A binder for this site on the bacterial organic solvent tolerance-like N-terminal domain-containing protein has to cover a row of β-strands with mixed chemistry. Glycines leave stretches of backbone exposed, while methionine, leucine and aromatic side chains sit among threonines, asparagines and histidines. The problem is to bury the nonpolar surface without stranding the polar groups.

The target sequence is: MKGMKTIFSVLPLMALGECTQHFGTTTCGPGQIQMLDVAGMVYIHDTTVIGETKINGTAHARNSQLNALELNGLGQFNQVLVKGAAKVVGYLEATQSQFNQLTVVAEQLLLDQTEVGPIRIQSHAGQGPVIWLKNGSHVKGNICFEGDKGTVKLNGGASISGQVINGQIIETSK

The starting design, a helical minibinder of 63 residues, is: DDEDAAEQFIDALEELKDKIKFFPKENKRRLRRIYGVFVKRLAKKFPGKKKRLKKAFKELKKQ

Predicted starting complex, target first:
């Protein structure tokens, strides 16, 4: 279901929730929308996206539920649940959030008070990727560095249930 | 309002500048094209922010 750069609807616009777009900025919420496929600066608050969320740009999301996520750019999530497949190419910071699984093409990933299933890191030619797990963050599966050898930095009671494949764990006080 | 959205966009460019060097090469190219379109439109709509917009985008492109 490929949609427009704003809230796409094959049905008439209704009071289910909606996004507004101003000069490269898209703001969604509160409410429920069927899907999201936008570019630029995106703010999502108090929203449930039933289907796919595709963002090319910068996304700030809070107090929201997403299904499948494709983010190409910068993400800052707070109190977000991503129930479907999540892929981020670029950079993600997540706080007080939950991911069923997460695939990242990036050199850094920051999770704070965040619970996540398996993590796959698909680094590009460059330096070894670093995952920061902070303040009770928990990975409920393996962390797999599929390219360069990576580093997982733990602090604040963060933990991993599975194995770190092709990487090392460093516990820090930061 | 429209001016607040423009300020948020400039802040996002500056934030992205600090992180984009860690992005894959094709990802950088796509984002630069997308943001370039918005920078041009915003500079036309808000002439008083044009210099800051172009500076932020120029710095982003250097990464």
């Amino acid at each position: 279901m490929k949609g427009m750069k704003t809230i796409f609807s094959v049905l008439p616009l209704m009071a289910l929730g909606e996004c507004t777009q101003h000069f490269g900025t898209t703001t969604c919420g509160p409410g429920q929308i069927q899907m999201l496929d936008v570019a630029g600066m995106v703010y999502i608050h108090d929203t449930t996206v039933i289907g796919e969320t595709k963002i090319n740009g910068t996304a700030h999301a809070r107090n929201s539920q997403l299904n499948a996520l494709e983010l190409n750019g910068l993400g800052q999530f707070n109190q977000v649940l991503v129930k479907g497949a999540a892929k981020v190419v670029g950079y993600l910071e997540a706080t007080q959030s939950q991911f069923n699984q997460l695939t990242v093409v990036a050199e850094q990933l920051l999770l704070d008070q965040t619970e996540v299933g398996p993590i796959r890191i698909q680094s590009h030619a460059g330096q070894g990727p670093v995952i920061w797990l902070k303040n009770g963050s928990h990975v409920k599966g393996n962390i797999c560095f599929e390219g360069d050898k990576g580093t997982v930095k733990l602090n604040g009671g963060a933990s991993i249930s599975g194995q770190v494949i092709n990487g090392q764990i460093i516990e820090t006080s930061k | 309002d429209d001016e607040d959205a423009a300020e948020q966009f400039i802040d996002a460019l500056e934030e992205l500048k600090d992180k984009i060097k860690f992005f894959p090469k094709e990802n950088k190219r796509r984002l630069r094209r997308i943001y370039g379109v918005f920078v041009k439109r915003l500079a036309k709509k808000f002439p008083g922010k044009k210099k800051r917009l172009k500076k932020a985008f120029k710095e982003l492109k250097k990464q």

All structures and outcomes described here come from computational prediction, and binding has not been measured. Each mutant carries one or two swaps in the binder and is compared with the incumbent, the best design up to that point.

The first mutant carries A to N at position 12, in helix 1. The starting design cannot be placed reliably on the target, so the alanine has no assignable contacts. The mutant is predicted to outperform the start and becomes the incumbent. N12 rests against target M41 and hydrogen bonds to target Y43. Its amide probably helps fix the helix in place through a directional bond that a methyl group cannot make.

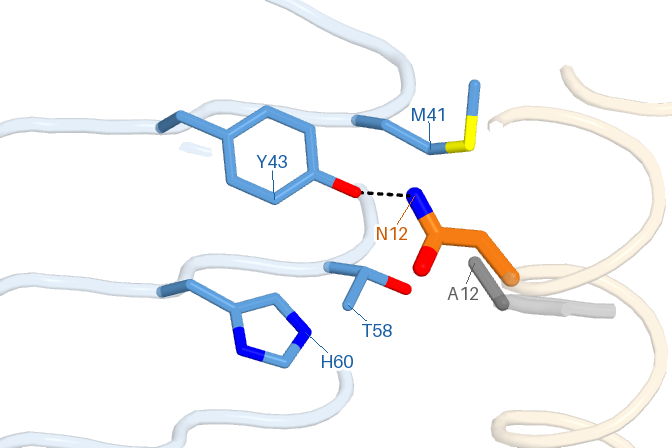
A to N at position 12, with the old side chain gray, the new one orange, and target M41, Y43, T58 and H60 blue. Only one of the repeated predictions is pictured each time, with dashes for its possible hydrogen bonds; the description keeps to bonds found in a majority of the models.

The next mutant combines D to Q at position 2, in helix 1, with Y to T at position 35, in helix 2. D2 hydrogen bonds to target H22 and touches target F23. Y35 covers target G40, M41 and G57 and hydrogen bonds to target G40 and T58. The pair is predicted to reduce affinity and is dropped. Q2 retains only packing against target H22, and T35 makes no lasting contact. Threonine is probably too short to reach the strands, although either swap could be responsible.

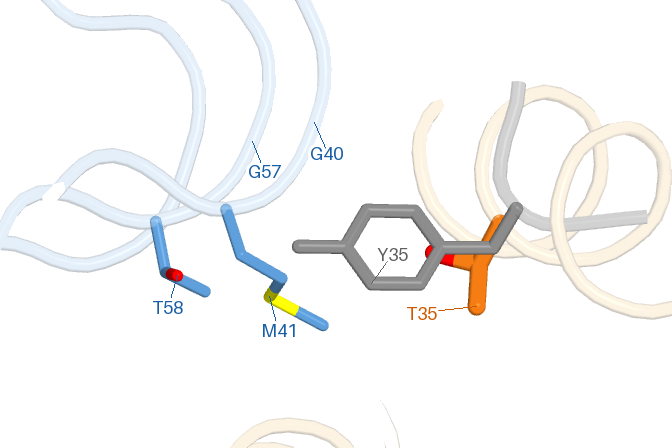
Y to T at position 35, with target G40, M41, G57 and T58.

K to M at position 19, in helix 1, is paired with F to V at position 38, in helix 2. K19 lies across target L74 and Y91, and F38 meets target M4, G24, A39 and G40. As modeled, the pair appears to impair binding severely, and the incumbent stands. The binder no longer has a dependable placement, so there are no new contacts to interpret. Valine's small size and low helix propensity may contribute.

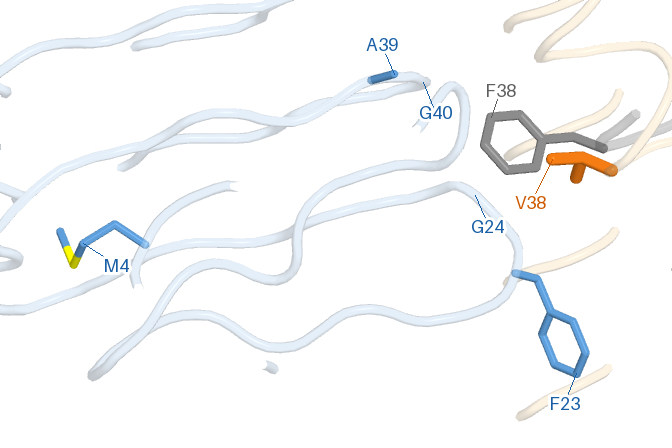
F to V at position 38, with target M4, F23, G24, A39 and G40.

N to A at position 12 comes with P to S at position 24, in the loop between the helices. N12 engages target M41 and Y43, while P24 sits on target V89 and V105. The model says these swaps greatly weaken the interface, and neither is kept. As with the start, which also has alanine at position 12, no reliable complex forms. Losing the amide may be enough to explain this, leaving the serine's effect unknown.

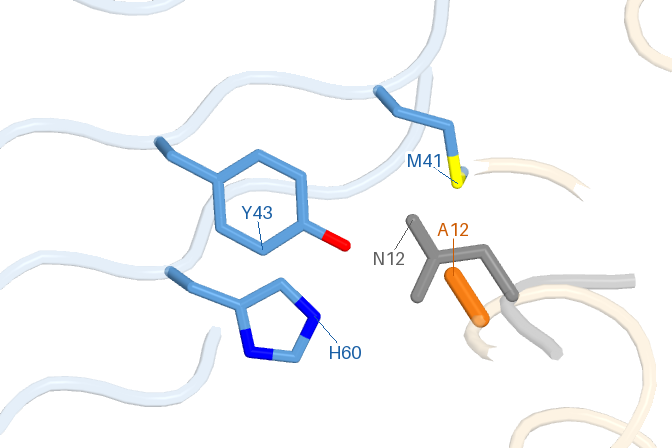
N to A at position 12, with target M41, Y43 and H60.

Another mutant has L to F at position 16, in helix 1, and L to M at position 31, in helix 2. L16 contacts target L74, and L31 only grazes target N56, G57, N72 and G73. The prediction flags a possible affinity loss, so both leucines stay. F16 still meets target L74, and M31 settles against target G57, N72 and G73, but binder E15 and Y35 each lose a hydrogen bond. The bulkier or longer side chains may nudge the helices out of position.

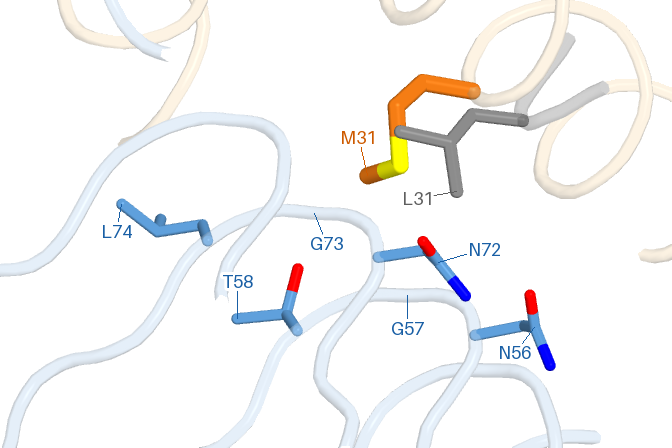
L to M at position 31, with target N56, G57, N72 and G73.

In helix 1, E to I at position 15 accompanies K to E at position 19. E15 hydrogen bonds to target H60 and Q76, K19 touches target Y91, and both contact target L74. This mutant is predicted to underperform the incumbent by a wide margin and is discarded. Its position on the target is unresolved. One possible cause is that reversing the charge at position 19 puts an acid near target E93.

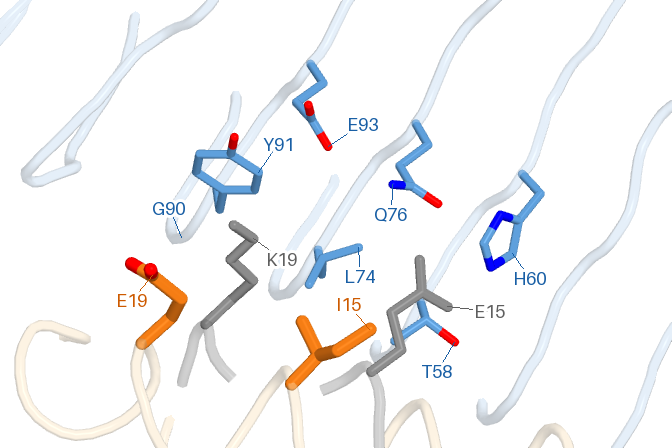
E to I at position 15 and K to E at position 19, with target H60, L74, Q76, Y91 and E93.

E to L at position 15 is then combined with F to L at position 38. The glutamate contacts target H60, L74 and Q76, and the phenylalanine spans target M4, G24, A39 and G40. The pair is predicted to enhance affinity, and both swaps join the incumbent. L15 leans on target L74 and L38 on target G24, while binder N12 gains contact with target T58 and a hydrogen bond to target H60. Removing the glutamate may free that histidine for the asparagine, although neither swap is tested alone.

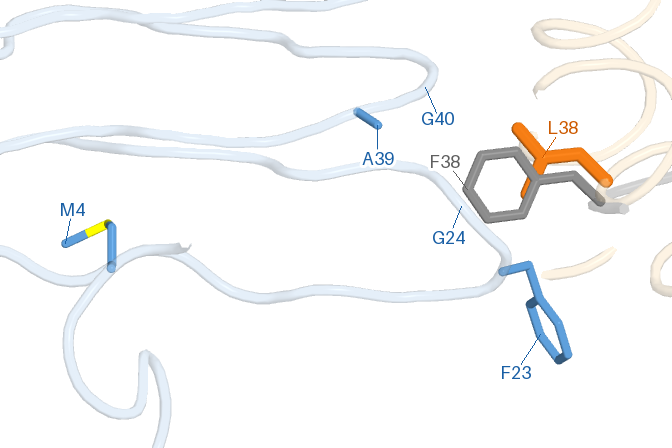
F to L at position 38, with target M4, F23, G24, A39 and G40.

In helix 2, R to S at position 30 is paired with K to E at position 45. R30 hydrogen bonds to target N56, and K45 lies against target F23. The modeled change appears to impair binding and is not retained. E45 still touches target F23, but S30 has no persistent partner. The lost hydrogen bond is a plausible cause, as is the shift toward negative charge.

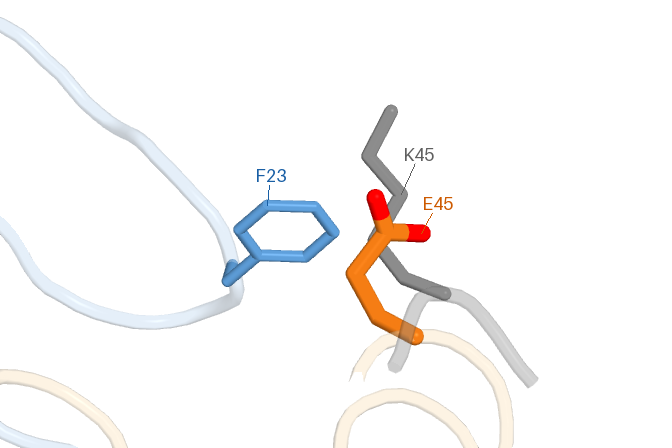
K to E at position 45, with target F23.

F to M at position 23, in the binder's loop, comes with L to I at position 38. Binder F23 covers target G73, L74, G90 and Y91, and L38 touches target G24. According to the model, the interface is much weaker, and the incumbent is unchanged. M23 keeps the ring's partners except target Y91, and I38 still meets target G24. A flexible chain may cover the flat glycine patch less well than a ring, and β-branched isoleucine may suit the helix less well than leucine.

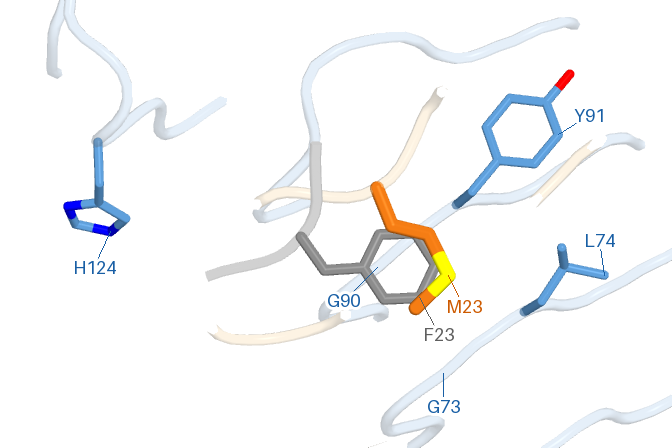
F to M at binder position 23, with target G73, L74, G90 and Y91.

A single swap, N to L at position 12, replaces a residue that touches target M41 and T58 and hydrogen bonds to target Y43 and H60. The prediction points to a large affinity loss, and N12 stays. No well-defined binding arrangement remains. Because leucine is similar in size to asparagine but has no polar side-chain atoms, the result suggests that this position depends on hydrogen bonding.

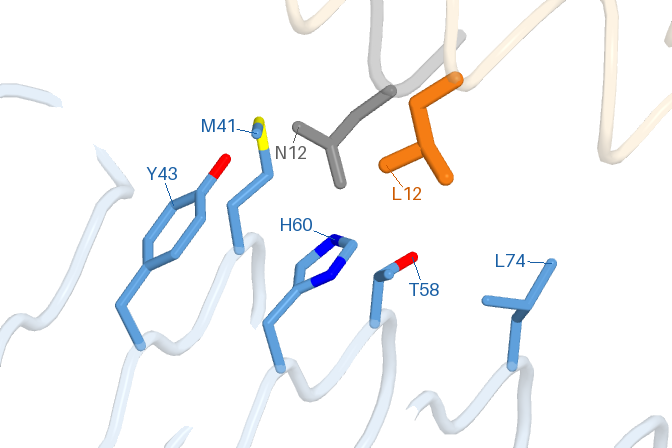
N to L at position 12, with target M41, Y43, T58 and H60.

Y to F at position 35 is combined with R to E at position 41, both in helix 2. In the incumbent, Y35 hydrogen bonds to the side chain and backbone of target T58, while R41 has no stable contact. The mutant is predicted to far outperform the incumbent and replaces it. F35 lies on target M41 and G57, E41 remains unengaged, and binder N12 gains a hydrogen bond to target T58. Removing the hydroxyl may let the ring seat better and release the threonine to N12, though a longer-range charge effect from E41 cannot be excluded.

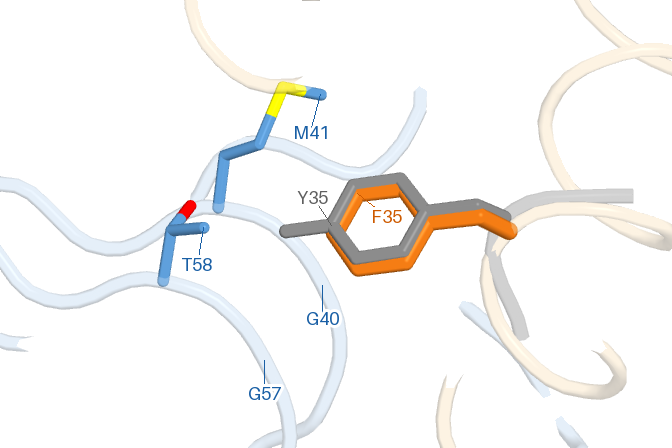
Y to F at position 35, with target G40, M41, G57 and T58.

L to N at position 42 alters a helix 2 residue that rests on target F23. The swap is expected to reduce affinity and is set aside. N42 hydrogen bonds to the backbone of target F23 instead of packing against that residue, and binder A5 also loses contact with it. The new bond probably does not repay the lost nonpolar cover.

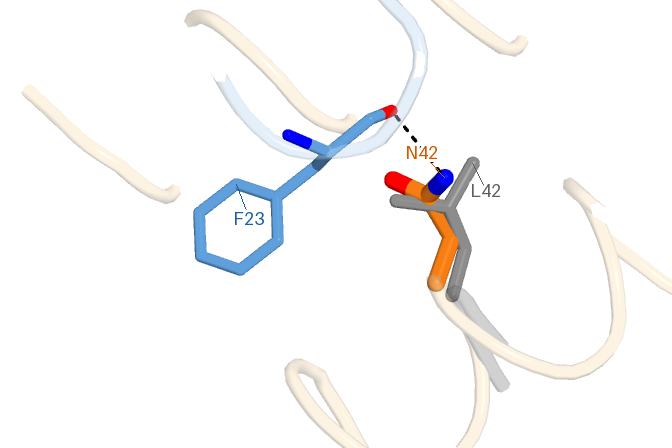
L to N at position 42, with target F23.

F to W at position 23 is paired with R to K at position 30. Binder F23 now contacts target G73, G90 and Y91, and R30 both touches and hydrogen bonds to target N56. In the model, binding appears essentially unaffected, so the incumbent is retained. W23 keeps the ring contacts and adds target A106, while K30 touches target N56 without the bond. The binder also shifts on the target, so gains and losses may cancel, but a larger aromatic ring seems to be tolerated.

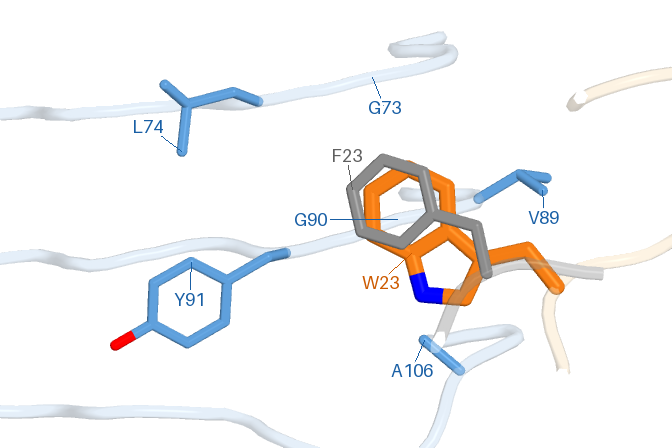
F to W at binder position 23, with target G73, G90, Y91 and A106.

P to V at position 24 comes with R to L at position 33, in helix 2. P24 sits against target V89, and R33 has no consistent partner. The model says the pair weakens the interface sharply, and it is dropped. V24 contacts target V105 instead, L33 remains unengaged, and binder F22 loses its contact with target E107. Proline may hold the loop in a shape that suits the site, although its role is not isolated.

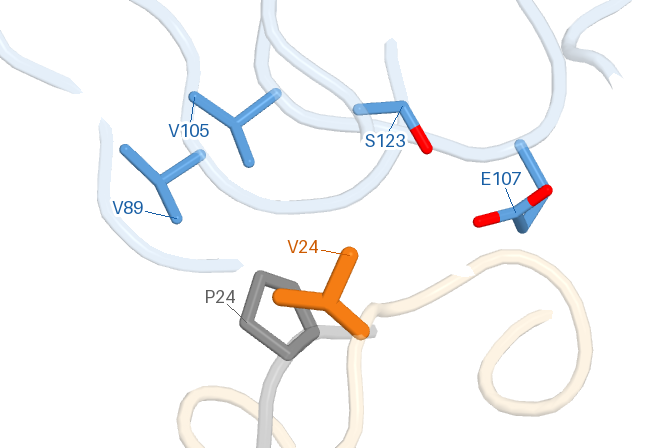
P to V at position 24, with target V89, V105, E107 and S123.

Q to I at position 8, in helix 1, is joined by N to L at position 27, in helix 2. Q8 touches target Y43, and N27 contacts target V89 and hydrogen bonds to its backbone. The prediction flags a possible affinity gain, and both swaps are carried forward. I8 spans target T25, M41 and Y43, and L27 meets target N72 and V89. Broader nonpolar packing probably outweighs the lost hydrogen bond, with each swap's share unknown.

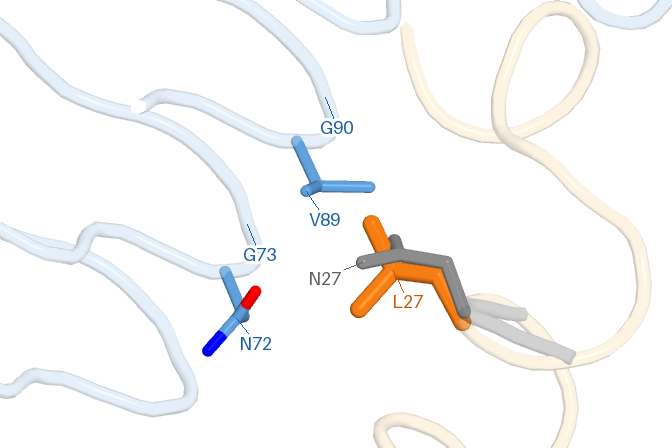
N to L at position 27, with target N72, G73, V89 and G90.

F to H at position 23 changes the binder ring that covers target G73, G90 and Y91. The mutant is computed to fall far short of the incumbent, and phenylalanine stays. H23 keeps those contacts and adds a hydrogen bond to the backbone of target G73, but binder N12 loses its bond to target Y43. Taken with the methionine and tryptophan mutants, this suggests that the patch prefers a large, mostly nonpolar ring.

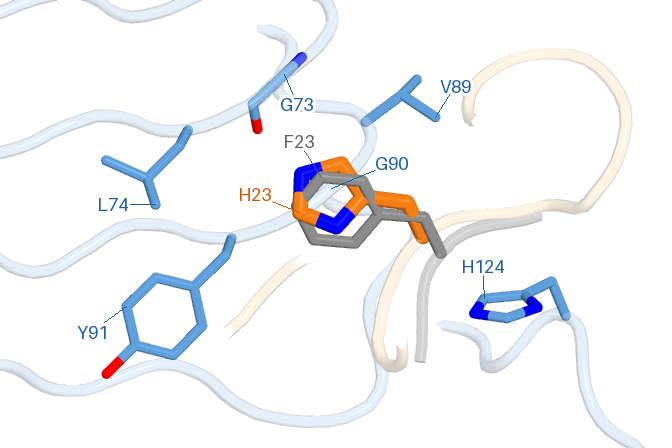
F to H at binder position 23, with target G73, G90 and Y91.

N to A at position 12 is combined with F to Y at position 35. N12 touches target M41 and hydrogen bonds to target Y43, T58 and H60, while F35 covers target G40, M41 and G57. The pair is predicted to reduce affinity greatly and is rejected. A12 retains only target M41, while Y35 keeps the ring contacts and bonds to target G40 and T58. The hydroxyl apparently cannot make up for the asparagine's network, consistent with the earlier swaps at both positions.

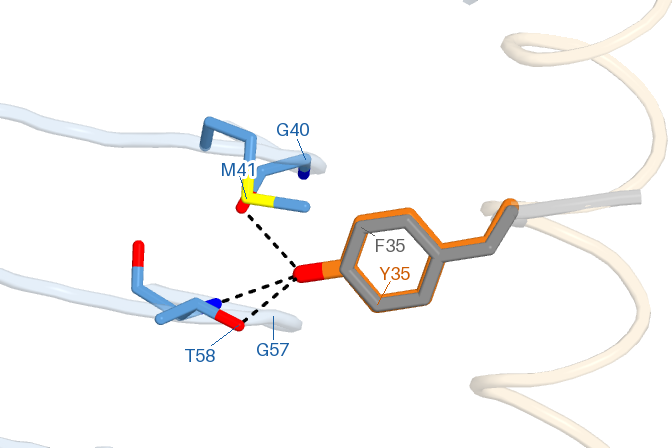
F to Y at position 35, with target G40, M41, G57 and T58.

The best design overall differs from the start by I8, N12, L15, L27, F35, L38 and E41. It has a confidently modeled interface and is predicted to bind far better than the start.

Its sequence is: DDEDAAEIFIDNLELLKDKIKFFPKELKRRLRRIFGVLVKELAKKFPGKKKRLKKAFKELKKQ

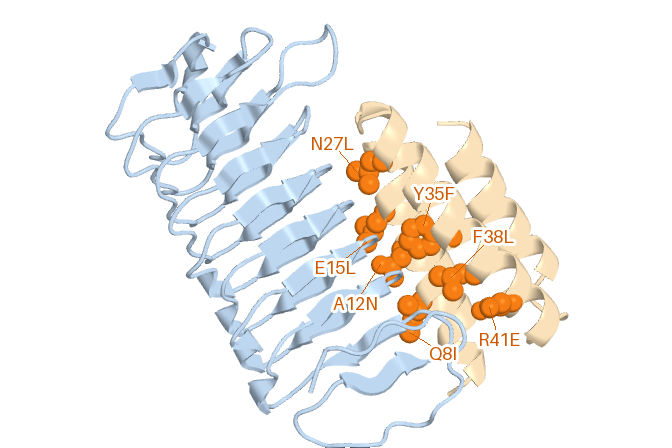
The final complex, with the target pale blue, the binder pale orange, and the side chains that differ from the start as orange spheres.

The predictions favor a polar anchor surrounded by nonpolar packing. The anchor is asparagine at binder position 12, bonded to target Y43, T58 and H60, and it appears to work best when positions 15 and 35 do not compete for those partners. The glycine-rich patches favor flat rings: phenylalanine or tryptophan at position 23 over target G73 and G90, and phenylalanine at position 35 over target G40 and G57. Leucine is preferred to asparagine at position 42, against target F23. Paired swaps give less direct support to isoleucine at position 8, leucine at 16, 27 and 38, lysine at 19, proline at 24 and a long basic side chain at 30.

The predictions disfavor a nonpolar residue at position 12 and histidine at 23, and more tentatively methionine at 23, a short side chain at 35 and β-branching at 38. They also argue against trading nonpolar cover for an isolated hydrogen bond to the target's backbone, which lowers predicted affinity at both positions 23 and 42.